A site that mixes aromatic and aliphatic side chains with charged ones poses a chemical problem: a binder has to cover greasy surface without stranding a charge away from water or a partner. The target here is odorant binding protein C19 from Tenebrionidae, possibly one domain of it, and the binder is a helical minibinder of 75 residues. All structures and binding effects below are predicted by computer, and none has been measured.

Target sequence: MSKTVFIFVIFFYLDFYATGDESVYLSNHEACVKLSGVDETLLETIYEGDVFEDMKFKTYIHCFFKKSGFQDENGVMHFDAIKSSFHKDFSQTENIDKTITECEEKKLNGESALETAFLHFKCFMGEL

Starting binder: DLERIVRTFRRRLREAENAEEIRRAVRDFLRRLRRFLRRSRGGSRRERERIRRIAYSVFYDLRIVFAIRVLARRR

Predicted starting complex, target first:
């Protein structure tokens, strides 16, 4: 009786653990949508290359970068952290690393941490 | 079944070598997820909302968007 329950609990826990990486980004996304008020349906269009200049979208990007460790509390970008995050989950990282380095070399600085984050987002998207 | 859909998507993303493969993986993931949601209409509102949030968090991983754009530009 207790052995069967243990097996189900262990199996369920292992299944949950196997998908836990996505739940980290789920928490970041949910928190940043709530903080920014951005329309989630607009975010679906970024896969088509859309870049939005509105403040709610910029706030979402800044929030996501901070929570993901890409930008610190002083607005400083952490390019090694960005590269490392790709290395965990993608096999084709050479061109990604190159793009991140090229954006680092541009020395992009906005008037605020929020604008700095948005400038780097645009650079990564190839819109600068 | 949801676990399998997510696991398949993550594997295809990790193995993708170009933007088209990533776009196809995203499209297939969304198709399978929408089908799963239709079959799960008898589930609780909380369960359906959790599934929706999982879909959006995977879909809104900004690294995926960056990878698509970078690999589409690879020259």
């Amino acid at each position: 009786m207790s052995k069967t329950v243990f097996i189900f609990v262990i199996f369920f826990y292992l299944d949950f653990y196997a998908t836990g990486d996505e739940s980290v980004y789920l928490s970041n996304h949910e928190a940043c949508v709530k903080l920014s008020g951005v329309d989630e349906t607009l975010l679906e269009t970024i896969y088509e290359g859309d870049v939005f200049e509105d403040m709610k979208f910029k706030t979402y990007i800044h929030c996501f970068f901070k929570k993901s460790g890409f930008q610190d509390e002083n607005g400083v970008m952490h390019f090694d952290a960005i590269k490392s995050s790709f290395h965990k989950d993608f096999s084709q990282t050479e061109n990604i690393d190159k793009t991140i380095t090229e954006c680092e070399e541009k020395k992009l600085n906005g008037e605020s941490a929020l604008e700095t984050a948005f400038l780097h987002f645009k650079c990564f998207m190839g819109e600068l | 079944d949801l676990e399998r859909i997510v696991r398949t998507f993550r594997r295809r993303l990790r193995e993708a070598e170009n933007a088209e493969e990533i776009r196809r993986a995203v499209r297939d993931f969304l198709r399978r997820l929408r089908r799963f949601l239709r079959r799960s209409r008898g589930g609780s509102r909380r369960e359906r909302e959790r599934i929706r949030r999982i879909a959006y968090s995977v879909f809104y991983d900004l690294r995926i968007v960056f990878a698509i754009r970078v690999l589409a530009r690879r020259r």

Each candidate is made from the parent sequence, the best design so far, and compared with it. Mutations are always in the binder. The starting design has no reliably modelled position on the target.

The first candidate changes isoleucine 54 to tyrosine and phenylalanine 59 to tyrosine in helix 3, and arginine 63 to leucine in helix 4. It scores below the parent sequence. Neither design docks convincingly, so there are no contacts to explain the difference.

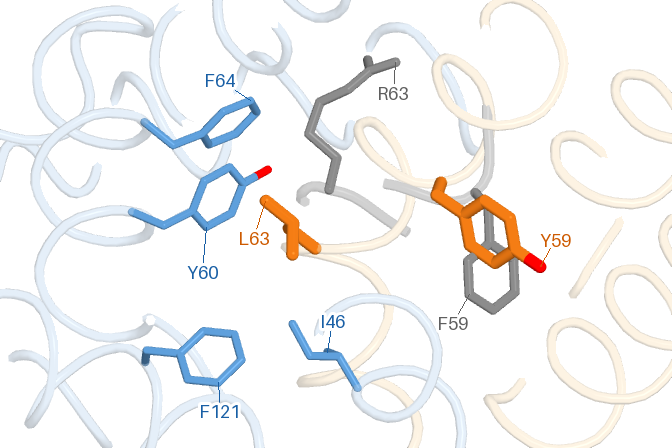
Arginine 63 to leucine and phenylalanine 59 to tyrosine near target Tyr60 and Phe64, with the old binder overlaid on the new pose, old side chains gray, new ones orange and target residues blue. The close-ups each come from a single predicted structure, whose polar contacts are dashed; a bond that most other predictions lack is treated as absent in the text.

With valine 70 to isoleucine, in helix 4, computed binding goes up sharply. The binder now takes a definite position, with Ile70 resting against the target's Ile96 and Thr99. The extra carbon probably fills space on this largely nonpolar patch that valine cannot reach. This becomes the parent sequence.

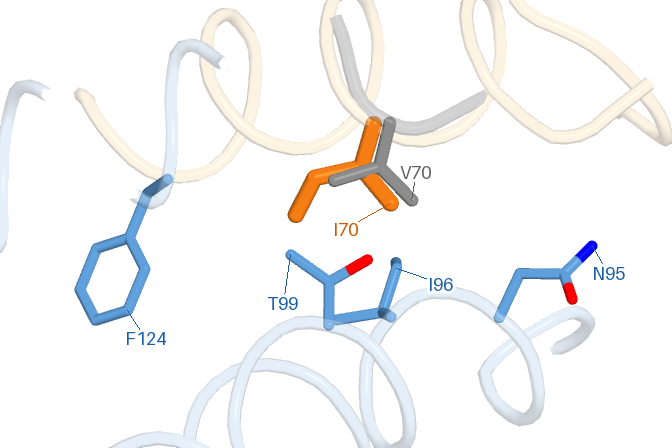
Valine 70 to isoleucine, with target Asn95, Ile96, Thr99 and Phe124.

Changing phenylalanine 66 to aspartate, also in helix 4, puts the candidate far behind in the prediction. The parent's ring sits among target Phe65, Phe86, Phe121, Phe124 and Met125, while the variant has no dependable pose. A carboxylate would likely pay heavily for shedding its water in so greasy a pocket.

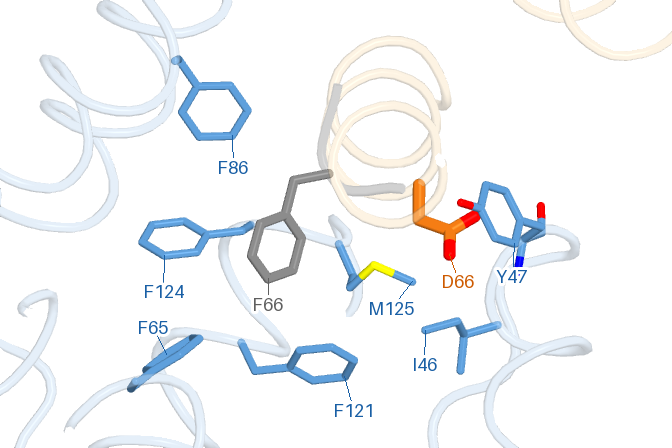
Phenylalanine 66 to aspartate, overlaid on the parent's pose, among target Phe65, Phe86, Phe121, Phe124 and Met125.

Arginine 50 to lysine, in helix 3, leaves computed binding about level. The charge is preserved, and neither side chain makes lasting contact with the target. Binder Arg63 gains a hydrogen bond to target Tyr25 without evident benefit, and the parent sequence stays.

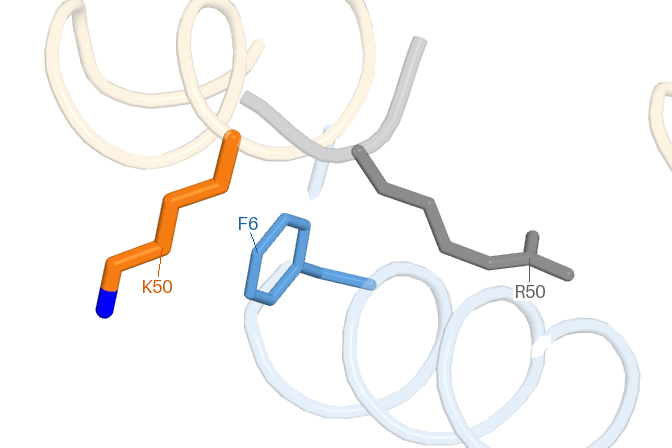
Arginine 50 to lysine, with the old binder overlaid on the new pose and target Phe6 drawn.

The next candidate combines glycine 43 to leucine in a loop, isoleucine 51 to valine in helix 3, and arginine 63 to lysine. It scores above the parent sequence. Positions 43 and 51 have no steady hold on the target before or after. Lys63 keeps arginine's packing on target Phe70, Ser85 and Phe86 and its salt bridge to Asp89, loses Tyr25, and hydrogen bonds to Ser85 itself where arginine used the backbone.

The pose also shifts, bringing binder Leu13 onto target Phe90 and binder Ile70 onto target Asn95, while binder Asp61 comes near the like charge of target Asp89. No one mutation can be credited, and all three are carried forward.

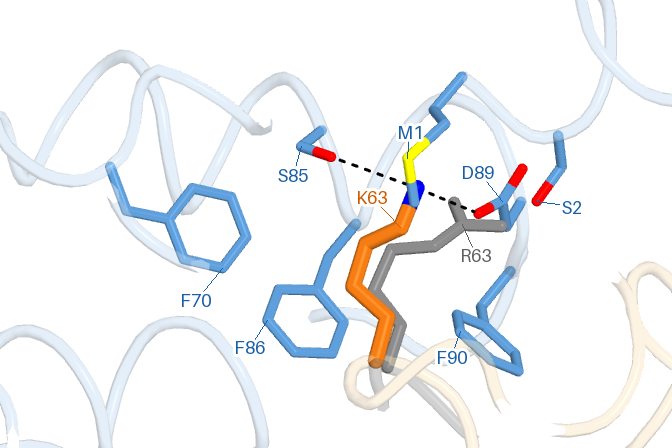
Arginine 63 to lysine, with target Phe70, Ser85, Phe86 and Asp89.

When valine 58 to alanine in helix 3 joins leucine 62 to valine in helix 4 and arginine 74 to lysine in the tail, computed binding goes down. Position 58 stays off the target, and in a shifted pose Val62 keeps target Phe64 and adds Phe121. Arg74 had packed on target Asn95 and the like-charged Lys98, hydrogen bonded to Thr99 and paired with Glu102. Lysine maintains none of this, a plausible but unisolated cause of the decline.

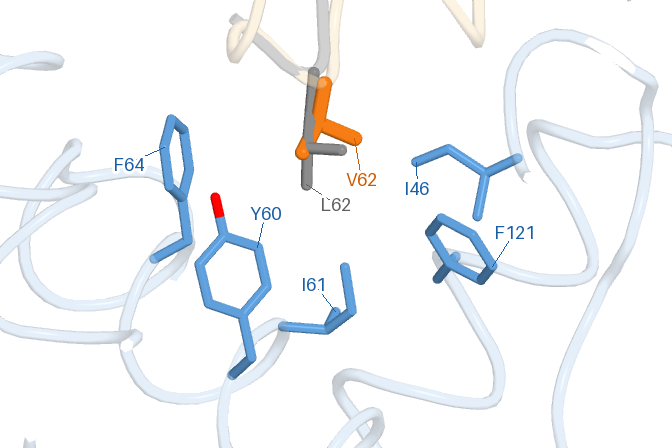
Leucine 62 to valine, with target Ile46, Tyr60, Ile61, Phe64 and Phe121.

Arginine 69 to histidine, in helix 4, scores about even with the parent sequence and is not kept. Arginine packs on target Gly49 and Met125, hydrogen bonds to the Met125 backbone and forms a salt bridge with Glu127. After a shift in pose, histidine lies against Glu48 and Met125 and bonds to the backbone of Ile46 and Tyr47. The new polar contacts may offset those lost.

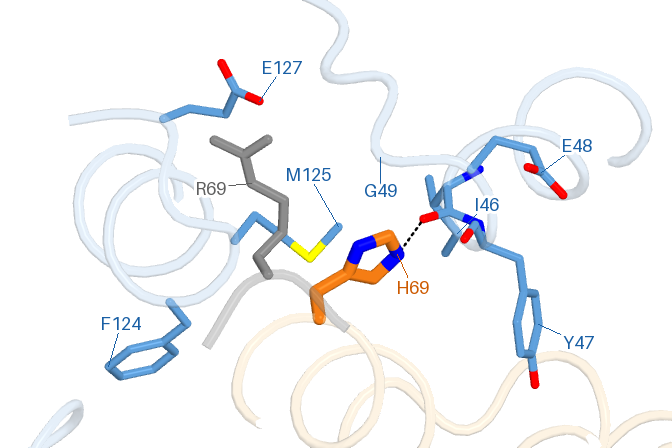
Arginine 69 to histidine, with target Ile46, Tyr47, Glu48, Met125 and Glu127.

Leucine 13 to aspartate, in helix 1, sends computed binding down steeply. Leucine covers target Phe90, and with aspartate the model no longer places the binder reliably. A short, charged side chain is presumably a poor cover for that ring, especially with the target's acidic Asp89 next door.

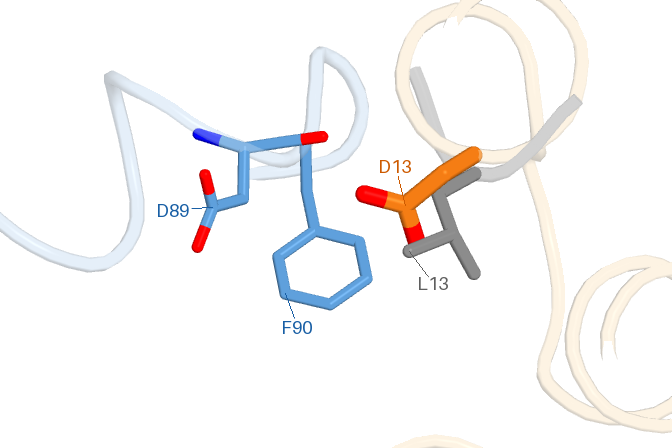
Leucine 13 to aspartate, overlaid on the parent's pose, beside target Asp89 and Phe90.

A candidate with glutamate 15 to alanine in helix 1, leucine 62 to methionine and arginine 69 to tryptophan comes out behind in the prediction. Position 15 has no steady contact either way. The pose shifts, and Met62 reaches target Ile46 and Phe121 as well as Phe64. Trp69 spreads over target Tyr47, Glu48, Gly49 and Met125 and bonds to the Tyr47 backbone, but gives up the Glu127 salt bridge. Histidine lost that bridge at no clear cost, so the contacts leave this result unexplained.

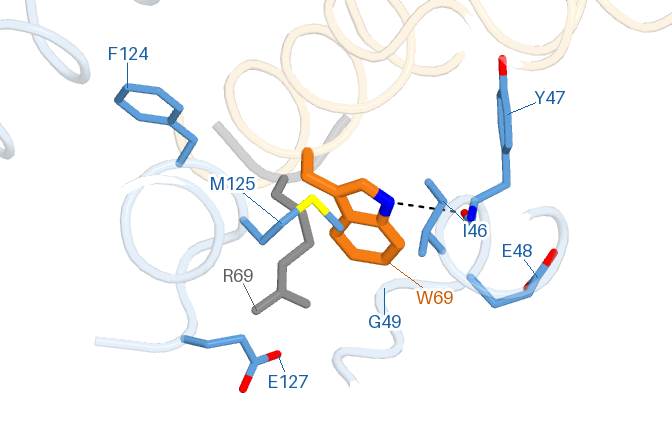
Arginine 69 to tryptophan, with target Tyr47, Glu48, Gly49, Met125 and Glu127.

Leucine 2 to phenylalanine in helix 1, phenylalanine 36 to methionine in helix 2 and lysine 63 to tryptophan together score far below the parent sequence. The docking becomes uncertain. Of the replaced residues only Lys63 held the target, and a bulky, neutral indole cannot reproduce its salt bridge to target Asp89. The other mutations could also disturb the binder's own fold.

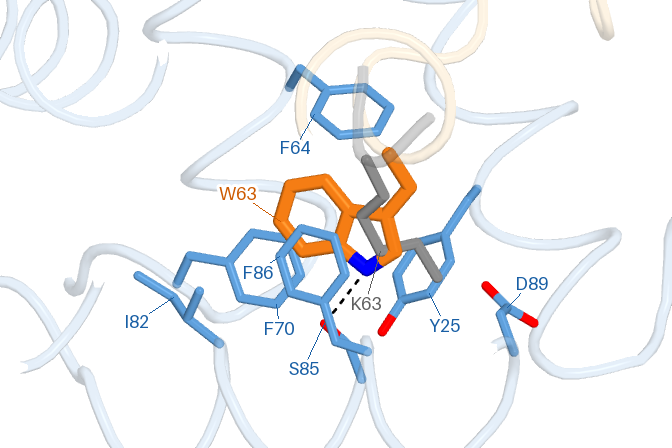
Lysine 63 to tryptophan, with target Phe70, Ser85, Phe86 and Asp89.

Within helix 4, lysine 63 to tyrosine, alanine 67 to methionine and arginine 73 to serine bring computed binding down a long way. No trustworthy pose remains. Tyrosine removes the charge facing target Asp89, methionine may crowd target Phe90 where alanine fitted, and serine is probably too short for arginine's hydrogen bonds to the backbone of target Phe124 and Met125. Any of these could be responsible.

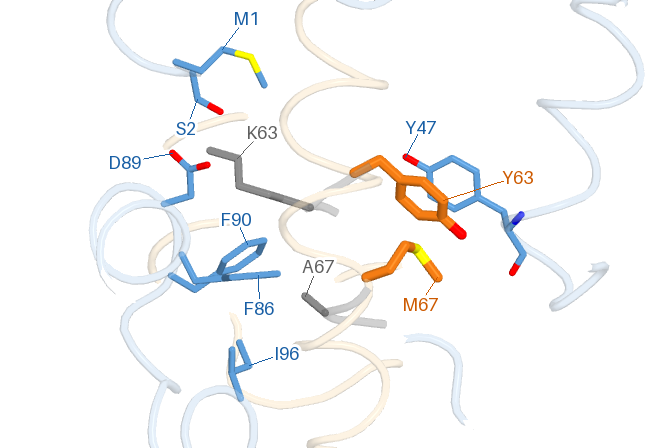
Lysine 63 to tyrosine and alanine 67 to methionine, overlaid on the parent's pose, near target Phe86, Asp89 and Phe90.

The candidate carrying isoleucine 54 to valine, aspartate 61 to asparagine just before helix 4, and arginine 69 to isoleucine scores below its parent. Val54 only grazes target Leu26. Asn61 removes the like-charge pairing with target Asp89 and brushes Tyr25 and Tyr47. Ile69 still touches target Met125, but its side chain cannot make the hydrogen bonds that arginine and histidine do, which may outweigh the relief at position 61.

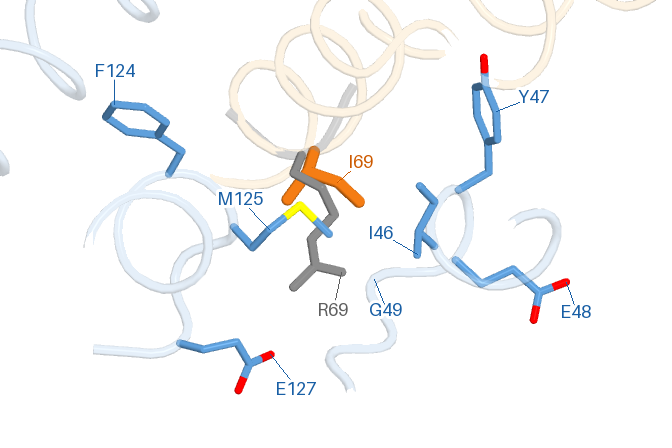
Arginine 69 to isoleucine, with target Tyr47, Gly49, Met125 and Glu127.

With glutamate 17 to tyrosine in the loop after helix 1, aspartate 61 to arginine and leucine 62 to isoleucine, the design falls far behind in the prediction. Locally the changes look favorable: Tyr17 packs on target Gln92, Arg61 forms salt bridges with target Glu22 and Asp89, and Ile62 adds target Tyr60 to Phe64. However, binder Lys63 loses target Phe70 and binder Ile64 loses target Tyr47. These losses do not clearly account for so large a drop.

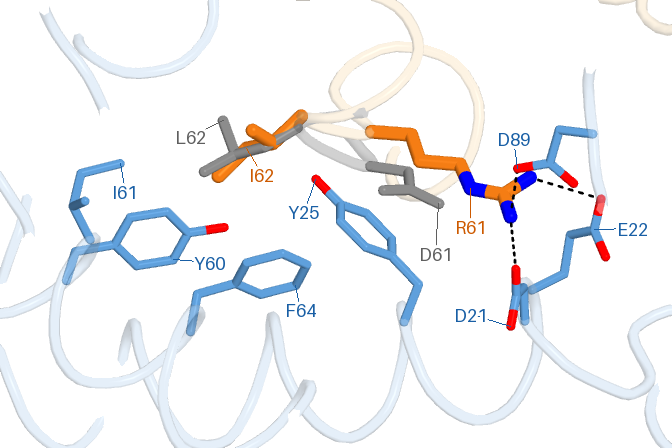
Aspartate 61 to arginine and leucine 62 to isoleucine, with target Glu22, Tyr60, Phe64 and Asp89.

For arginine 14 to lysine in helix 1, with arginine 50 to tyrosine and phenylalanine 59 to lysine, computed binding goes up. Lys14 retains the main-chain hydrogen bonds to target Asp89 and Ser91, and adds packing on Phe90 and a bond to the His87 backbone. Tyr50 just skims target Leu26. Lys59 trades phenylalanine's contact with target Tyr47 for a salt bridge to Glu44.

Binder Tyr60, Leu62 and Arg69 now engage target Tyr47, while binder Ile64 leaves it and binder Val65 leaves target Ile46. Binder Asp61 is also clear of target Asp89. Better charge matching may contribute, though the mutations cannot be judged separately. All three enter the parent sequence.

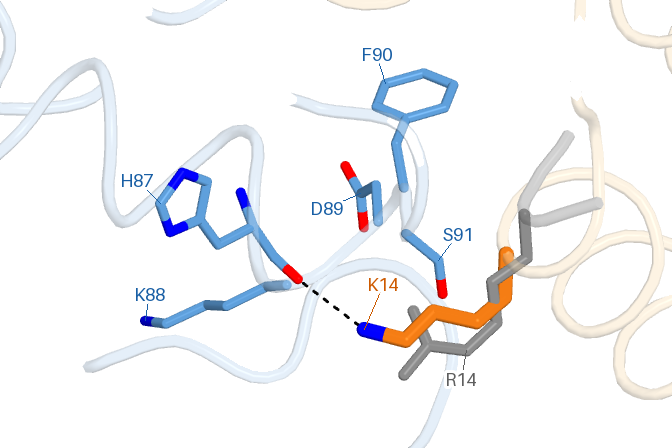
Arginine 14 to lysine, with target His87, Lys88, Asp89, Phe90 and Ser91.

Arginine 10 to glutamate, in helix 1, makes no real difference to the prediction. Arginine only brushes target Asp15, Phe16, Ala18 and Asp89, and in a shifted pose glutamate lies against target Met1, Ser2 and Val5. Tolerance of a charge reversal suggests a peripheral position. The parent sequence keeps arginine.

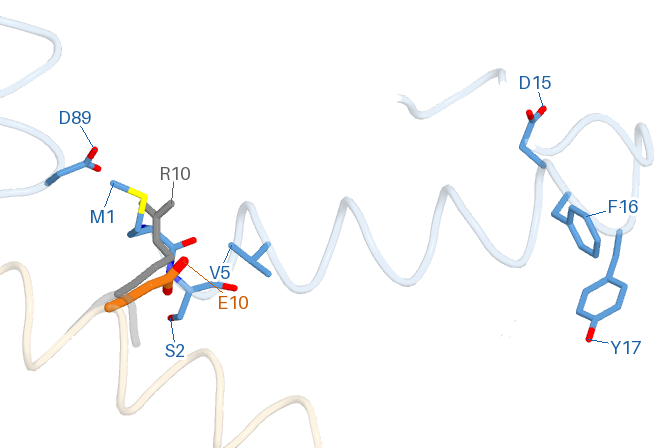
Arginine 10 to glutamate, with target Met1, Ser2, Val5, Asp15, Phe16 and Asp89.

Combining arginine 10 to glutamate with tyrosine 60 to glutamate in helix 3 and phenylalanine 66 to methionine gives a candidate that scores below the parent sequence. The pose moves, and Glu10 has no steady contact. Tyr60 had packed on target His29, Leu43, Glu44 and Tyr47, whereas glutamate holds only His29 and brings a like charge near Glu44. Met66 keeps target Phe86, Phe124 and Met125 but loses Phe65 and Phe121. Since the mutation at position 10 is neutral alone, the loss of one or both rings is the likelier cause.

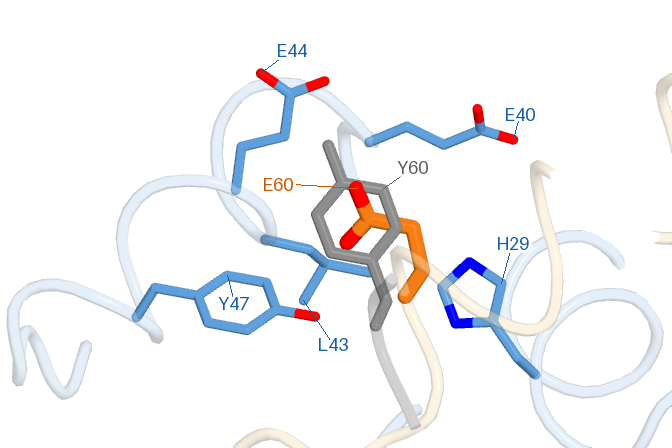
Tyrosine 60 to glutamate, with target His29, Glu40, Leu43, Glu44 and Tyr47.

After serine 57 to alanine, in helix 3, computed binding is essentially unchanged. Serine lightly touches target Leu26, His29 and Glu30, and alanine is just as loosely placed by Ser27 and His29. The hydroxyl appears to contribute little, and the mutation is not adopted.

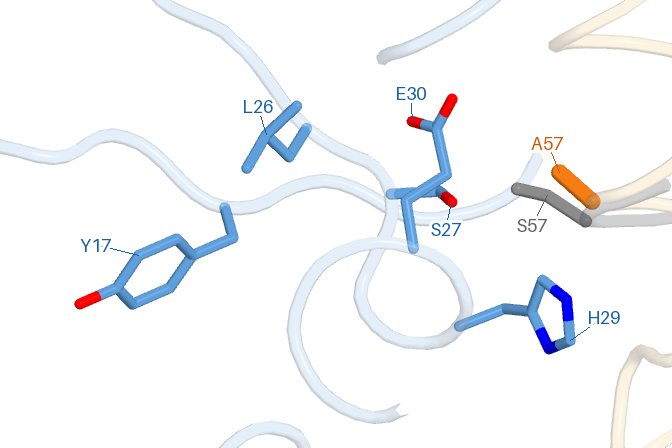
Serine 57 to alanine, with target Leu26, Ser27, His29 and Glu30.

The best design overall carries Lys14, Leu43, Tyr50, Val51, Lys59, Lys63 and Ile70 in place of the starting residues. It comes out far ahead of the start in the prediction and has a confidently modelled interface.

Final binder: DLERIVRTFRRRLKEAENAEEIRRAVRDFLRRLRRFLRRSRGLSRREREYVRRIAYSVKYDLKIVFAIRILARRR

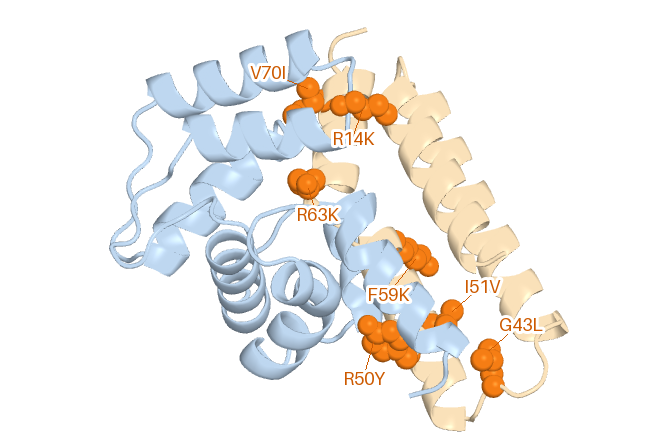
The whole final complex, with the target pale blue, the binder pale orange and the side chains that differ from the start as orange spheres.

The predictions favor a hydrophobic center carried by helix 4: phenylalanine at binder position 66 in the pocket of target phenylalanines and Met125, and isoleucine at 70 against target Ile96 and Thr99. Binder Leu13 and the small Ala67 cover target Phe90, while binder Tyr60 and Leu62 meet target Tyr47. These positions are supported mainly by single mutations at 13, 66 and 70, and less directly elsewhere.

Around that center, the predictions favor long, positive side chains facing the target's acids: Lys63 to Asp89, Lys59 to Glu44 and Arg74 to Glu102. Binder Lys14 and Arg73 hold the target's backbone, position 69 accepts arginine or histidine, and positions 10 and 57 have some freedom. The clearest thing to avoid is aspartate at 13 or 66. Candidates with an aromatic ring at 63, glutamate at 60 or a replacement for Leu62 also fare worse, though each carries other mutations, and added contacts alone do not ensure better predicted binding.